Side-chain swaps in a minibinder against a Nonlabens L,D-transpeptidase family protein

The target was an L,D-transpeptidase family protein from Nonlabens sp.

Target sequence: MYKLIFFLLSLLLLSGCKNTKIKKVEIIPVTKIIDSLNYSKSELTLLIDKSDYQLSVLSGKNVVKVNPVVFGTDPVKDKLMEGDRRIPEGSFKVRDFYPHKSWSKFIWINYPTEESFEKHNAAKESNMIDELASIGGEIGIHGTPLGKESLVLSKINWTWGCISMTNKDINDLYQIINKDMIIKFKK

Starting binder: DLEEDLLERAAEMSDQELAELLIEYAESGDPSGEAREAFERLLDQAAENLGDTEPTPDEFVDEYREHAGIDADYVSFAAFLIVEYLRKEAAQ

Structure prediction before any mutation:
Amino acid sequence: MYKLIFFLLSLLLLSGCKNTKIKKVEIIPVTKIIDSLNYSKSELTLLIDKSDYQLSVLSGKNVVKVNPVVFGTDPVKDKLMEGDRRIPEGSFKVRDFYPHKSWSKFIWINYPTEESFEKHNAAKESNMIDELASIGGEIGIHGTPLGKESLVLSKINWTWGCISMTNKDINDLYQIINKDMIIKFKK
Amino acid sequence: DLEEDLLERAAEMSDQELAELLIEYAESGDPSGEAREAFERLLDQAAENLGDTEPTPDEFVDEYREHAGIDADYVSFAAFLIVEYLRKEAAQ
Repeated sequence: MYKLIFFLLSLLLLSGCKNTKIKKVEIIPVTKIIDSLNYSKSELTLLIDKSDYQLSVLSGKNVVKVNPVVFGTDPVKDKLMEGDRRIPEGSFKVRDFYPHKSWSKFIWINYPTEESFEKHNAAKESNMIDELASIGGEIGIHGTPLGKESLVLSKINWTWGCISMTNKDINDLYQIINKDMIIKFKK
Repeated sequence: DLEEDLLERAAEMSDQELAELLIEYAESGDPSGEAREAFERLLDQAAENLGDTEPTPDEFVDEYREHAGIDADYVSFAAFLIVEYLRKEAAQ
């Protein structure tokens, strides 16, 4: 009696270890996820976490999907001026979005905002940047040239100041983009 | 020659460091134009020698020449193409 129970427990532990092998994560389109959860496209926002190299699609506080992203060649510091190769922090909106010959898609954000100018001007007043520095513009989220997705997957910060995704991921993301959609950049 | 000097220095640099140096060449204000010309030659060599990838670097070089004065991401990507080429050459 007890030998059979011990054997069954031992077998269960072996099966448990084999059954805990992680399956390869399948990529599910963001539209399928929001449909299955009864979320509306109009409720979605984006959160870009600079330190984690992630873009999250959110509905309220709920994470719908997470995508790997990479940044400019100075990826840590907050953007203060044109040419600093940095990604701005704060809250932004989608200004426009369109297909792009080289980057698959381009999602344009409304940098600079009033908050952007406040940071820029404070940096001039404290002599952190040149008095004649331009604040910059034309910041967005885009893909890569075809066949160069390894730049994103290997966390290579290759842009001048945009956010880069794989072409598969930006084409998926593009399906839920709306003008004035809120995009937040943290850290 | 400048390309040979870059190949030797490249062995001591990360891909990102080498790309940043190449970007400085592309945007050099040096009146001689020597650094910009070296960048352009290296980009042409990368296009010729990386051309079995998809998309071909030749297609990107055409976009680079059309847009680099407007969209600096083309300059940054061109620098990383040159890095890929220089690493391939060093491995041979």

All structures and binding effects described here were computed, not measured.

Glu20Asp, in helix 2 of the binder, was predicted to leave binding about the same. The glutamate had rested against the target's Thr73, and the shorter aspartate hydrogen-bonded to it instead, while binder Gln16 picked up a contact with target Asn157. Either acid seemed to fit, and the starting design remained the best design so far.

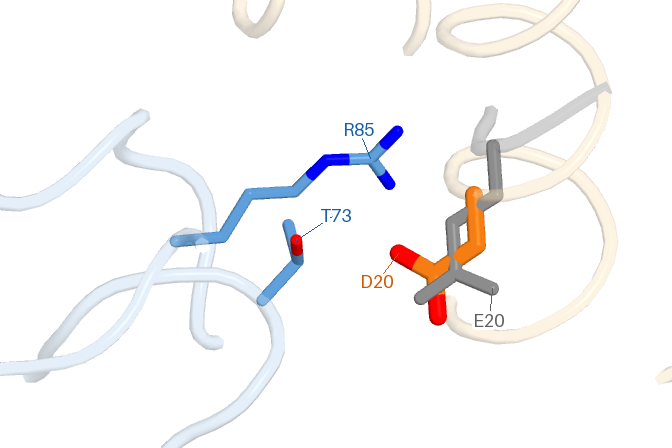
Glu20Asp, with the old side chain in gray, the new one in orange and target Thr73 and Arg85 in blue. The close-ups each come from a single predicted structure, whose polar contacts are dashed; the discussion ignores those that don't recur across predictions.

Asp73Met, in helix 5, was predicted to impair binding severely. The aspartate had sat among target Trp103, Thr159 and Cys162, hydrogen-bonding to His142 and the backbone of Trp160. The variant could not be placed reliably on the target, probably because the longer, nonpolar methionine could not replace those bonds.

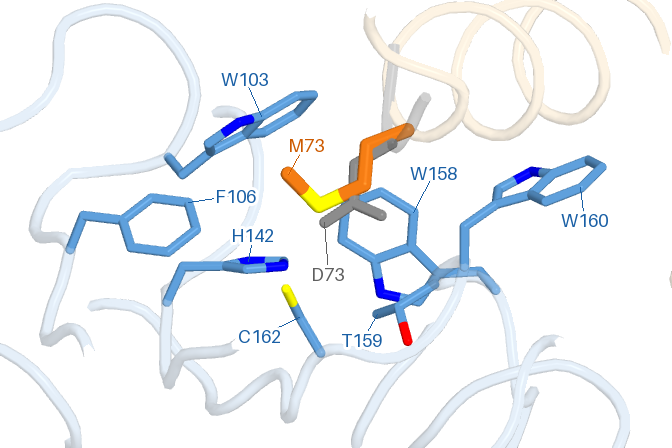
Asp73Met amid target residues including Trp103, His142, Thr159, Trp160 and Cys162.

Ile23Val, in helix 2, made little difference to predicted binding and was not kept. Valine still lay against target Trp160, so a smaller hydrophobic group apparently sufficed, although binder Asp73 lost its contact with target Trp103.

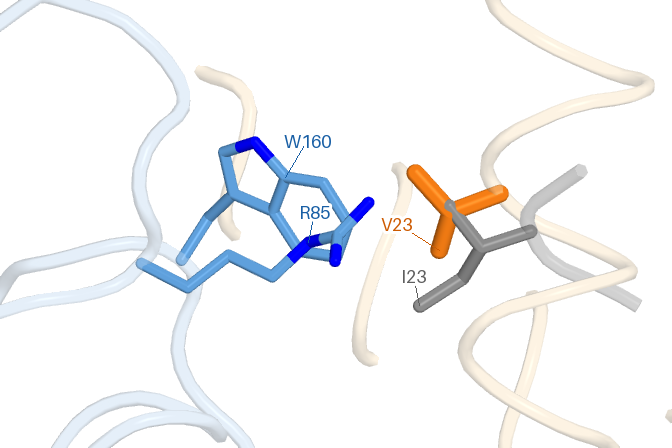
Ile23Val with target Arg85 and Trp160.

Predicted binding also held steady with Glu27Gln, a turn further along helix 2. Glutamine leaned on target Trp160 as glutamate had, which suggested that this contact did not need a negative charge. The starting design stayed in place.

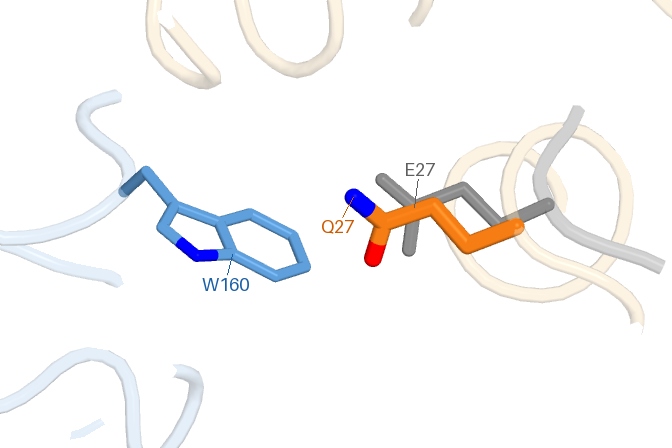
Glu27Gln beside target Trp160.

Glu63Tyr, in helix 4, was predicted to impair binding greatly. The glutamate had lain along target Lys101 and formed a salt bridge with it, which a neutral aromatic ring cannot do. Losing that charge pair was a likely cause, though the modelled complex was too uncertain to show where tyrosine went.

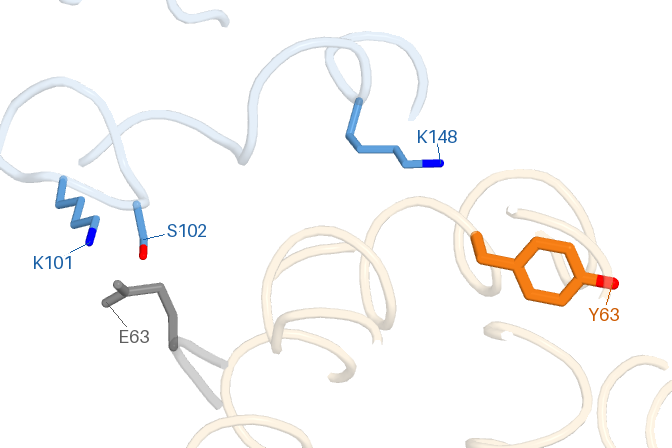
Glu63Tyr laid onto the earlier design's pose, with target Lys101, Ser102 and Lys148.

Glu27Arg reversed a charge on helix 2 and left predicted binding essentially unchanged. Arginine kept the contact with target Trp160, and binder Glu20 gained a salt bridge to target Arg85 with no net benefit, so the swap was set aside. Since acidic, neutral and basic residues all served at position 27, the contact probably relied on the hydrocarbon stem they share.

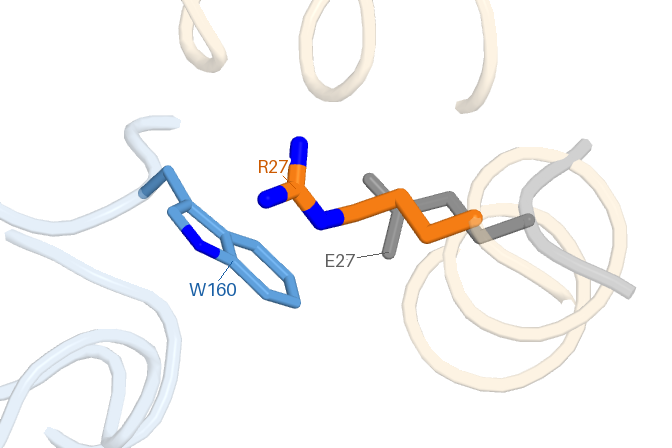
Glu27Arg beside target Trp160.

With Phe80Ala, in helix 5, predicted binding was heavily impaired. The phenyl ring had nestled against target Ile156 and Trp158, and without it no dependable binding arrangement emerged. A methyl group was presumably too small to cover this hydrophobic patch.

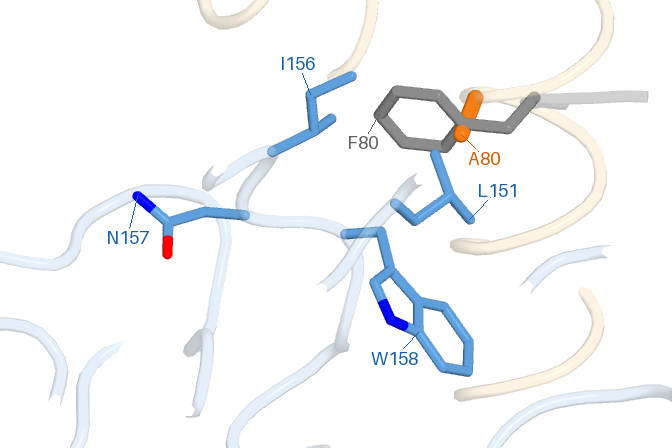
Phe80Ala with target Leu151, Ile156, Asn157 and Trp158.

Next door on helix 5, Leu81Glu was predicted to impair binding. Leucine had only grazed target Lys148, and the variant's position on the target was uncertain, so the contacts did not explain the result. Although an acid near a lysine can look attractive, the leucine may have been supporting the binder's own fold.

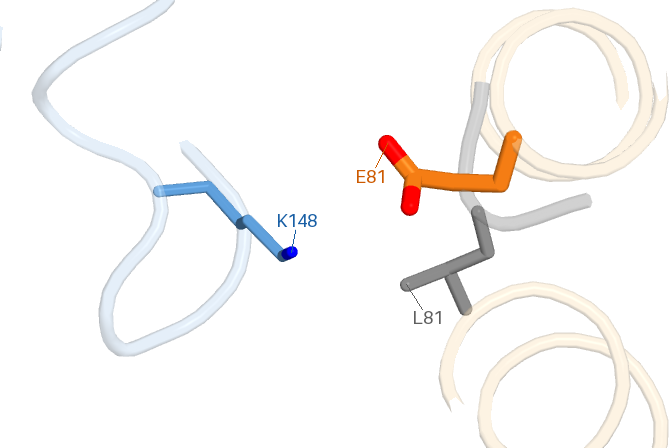
Leu81Glu near target Lys148.

Asp73Val, also in helix 5, brought a large predicted impairment, and no trustworthy complex was obtained. Valine is much closer to aspartate in size than methionine is, but its side chain cannot hydrogen-bond to target His142 or the Trp160 backbone. Taken together, the two swaps pointed to a need for polar chemistry here, beyond simply filling the space.

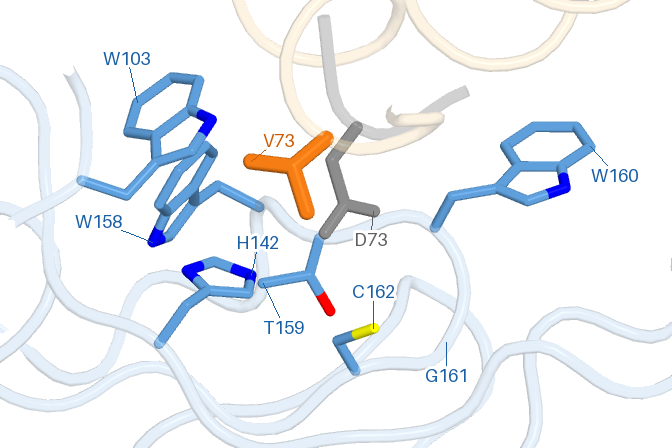
Asp73Val amid target residues including Trp103, His142, Trp160 and Cys162.

Ser76Gly, in helix 5, had no appreciable effect on predicted binding. Serine had rested on target Thr159, whereas glycine only skimmed Trp158 and Trp160. Binder Phe80 gained a contact with target Leu151, which may have offset the loss. The starting sequence was still the best design so far.

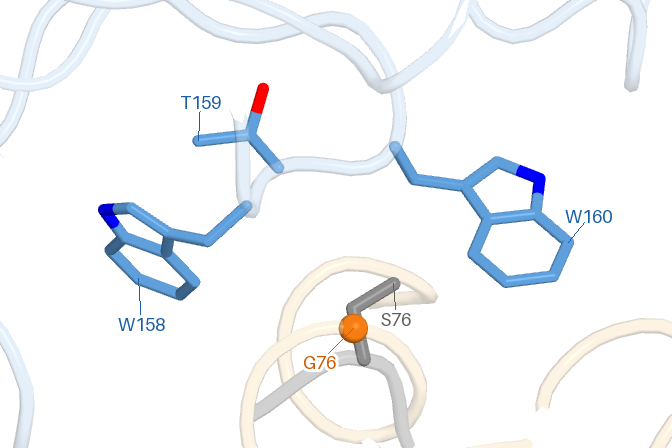
Ser76Gly with target Trp158, Thr159 and Trp160.

Pro55Trp, in the loop between helices 3 and 4, was predicted to improve binding. Proline had touched target Pro145 and Leu146, while the broad indole ring spanned from Pro145 to Ser102 on another target loop. Elsewhere, binder Gln16 met target Thr73, binder Thr53 settled against target Leu146, and the backbone of binder Leu50 hydrogen-bonded to target Lys148. The gain could have come from the ring itself or from these accompanying adjustments. This variant became the best design so far.

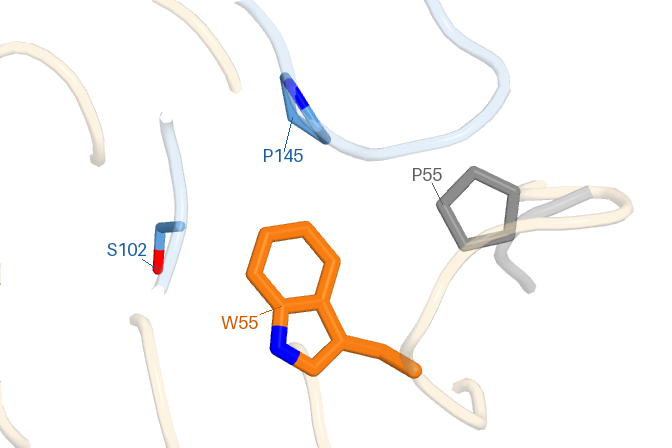
Pro55Trp with target Ser102 and Pro145, the old binder laid onto the new pose.

Asp52Ala, made in the same loop with Trp55 in place, was predicted to impair binding and was dropped. Both residues merely brushed target Leu146 and Gly147, so the contacts offered no explanation. Aspartate often steadies loops through local hydrogen bonds, and it might have done so here.

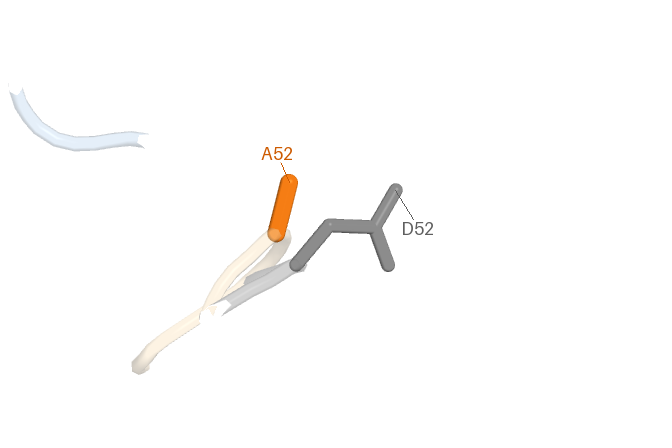
Asp52Ala, with no target residue close enough to be drawn.

Ala72Gly, in helix 5, was predicted to improve binding substantially. Alanine had pressed against target Trp160, whereas glycine hardly reached it, and binder Ser76 also stopped packing against that tryptophan. Lost contacts alone did not explain the gain, but removing the methyl group may have let the helix sit more comfortably beside the bulky ring. Pro55Trp+Ala72Gly went forward as the best design so far.

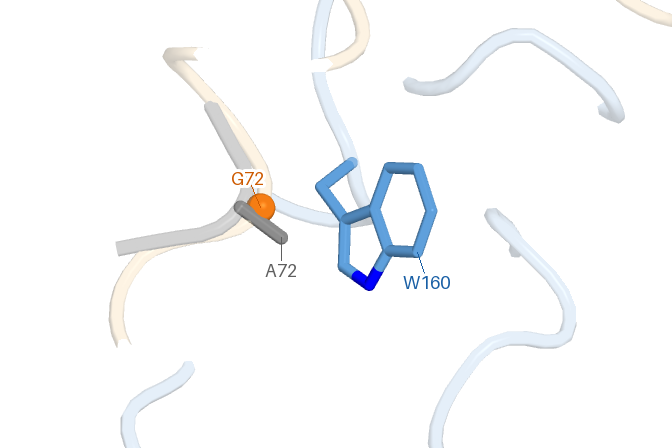
Ala72Gly beside target Trp160.

On that background, Glu63His in helix 4 was predicted to impair binding sharply and was discarded. The salt bridge to target Lys101 gave way to a hydrogen bond with target Ser102. Further away, binder Glu20 lost its bonds to target Thr73 and Arg85, and binder Ser76 lost its hydrogen bond to the target's Trp160 backbone. A new contact from binder Asp73 to target Thr159 and a salt bridge from binder Glu84 to target Lys148 did not compensate. As with tyrosine, the missing negative charge opposite Lys101 was a plausible cause.

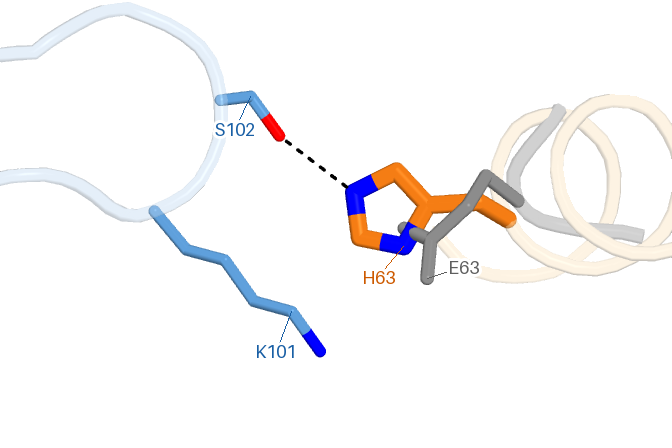
Glu63His with target Lys101 and Ser102.

Glu20Met, in helix 2, impaired predicted binding and was not kept. In the best design so far, the glutamate hydrogen-bonded to target Thr73 and formed a salt bridge with target Arg85. Methionine made only glancing contact with Thr73, and binder Asp71 also lost its hydrogen bond to target Trp103. Since aspartate had been tolerated in the starting design, the acidic group seemed to matter more than side-chain length.

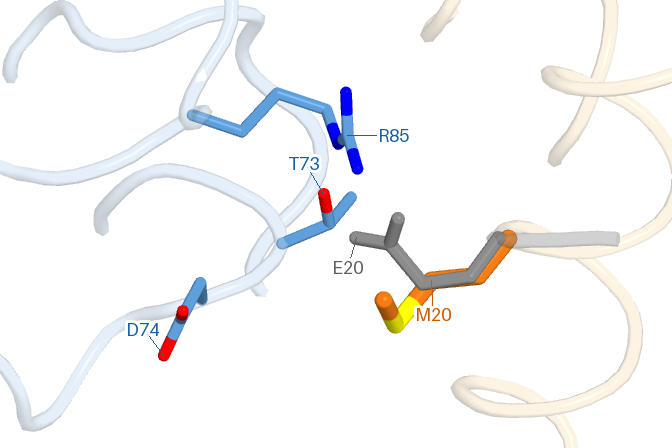
Glu20Met with target Thr73, Asp74 and Arg85.

The best design overall was Pro55Trp+Ala72Gly, which had a confidently modelled interface and was predicted to bind far better than the start.

Final binder: DLEEDLLERAAEMSDQELAELLIEYAESGDPSGEAREAFERLLDQAAENLGDTEWTPDEFVDEYREHAGIDGDYVSFAAFLIVEYLRKEAAQ

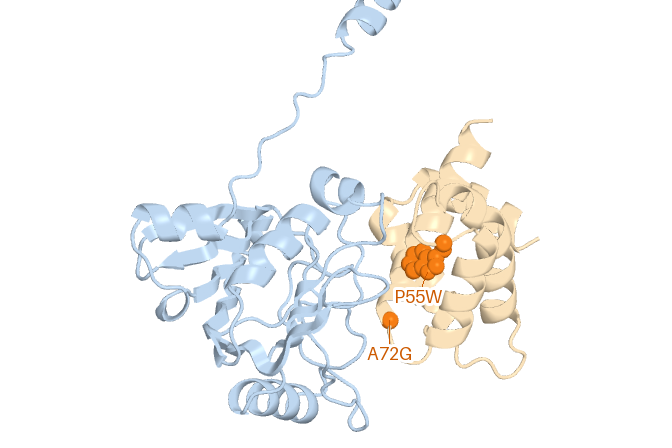
The whole final complex, with the target in pale blue, the binder in pale orange and the Pro55Trp and Ala72Gly changes as orange spheres.

Against this target, the predictions favored acidic binder residues at key polar sites: Asp73 facing target His142 and the Trp160 backbone, Glu63 paired with target Lys101, and an acid at position 20 near target Thr73 and Arg85. They also favored large aromatic side chains, with binder Phe80 on target Ile156 and Trp158, and binder Trp55 across target Ser102 and Pro145. At binder position 72, beside target Trp160, glycine was preferred to alanine. Binder Tyr74 lay against target Ser102 and Trp103, and binder Phe77 against target Pro145, Lys148, Leu151 and Trp158, but neither was swapped, so their importance remained untested.

Binder positions 23, 27 and 76 tolerated the swaps tried in the starting design. The predictions argued against replacing the acids at 20, 63 and 73 with uncharged residues or shrinking Phe80 to alanine. They also favored keeping binder Asp52 and Leu81, where the swaps were costly even though both residues scarcely met the target.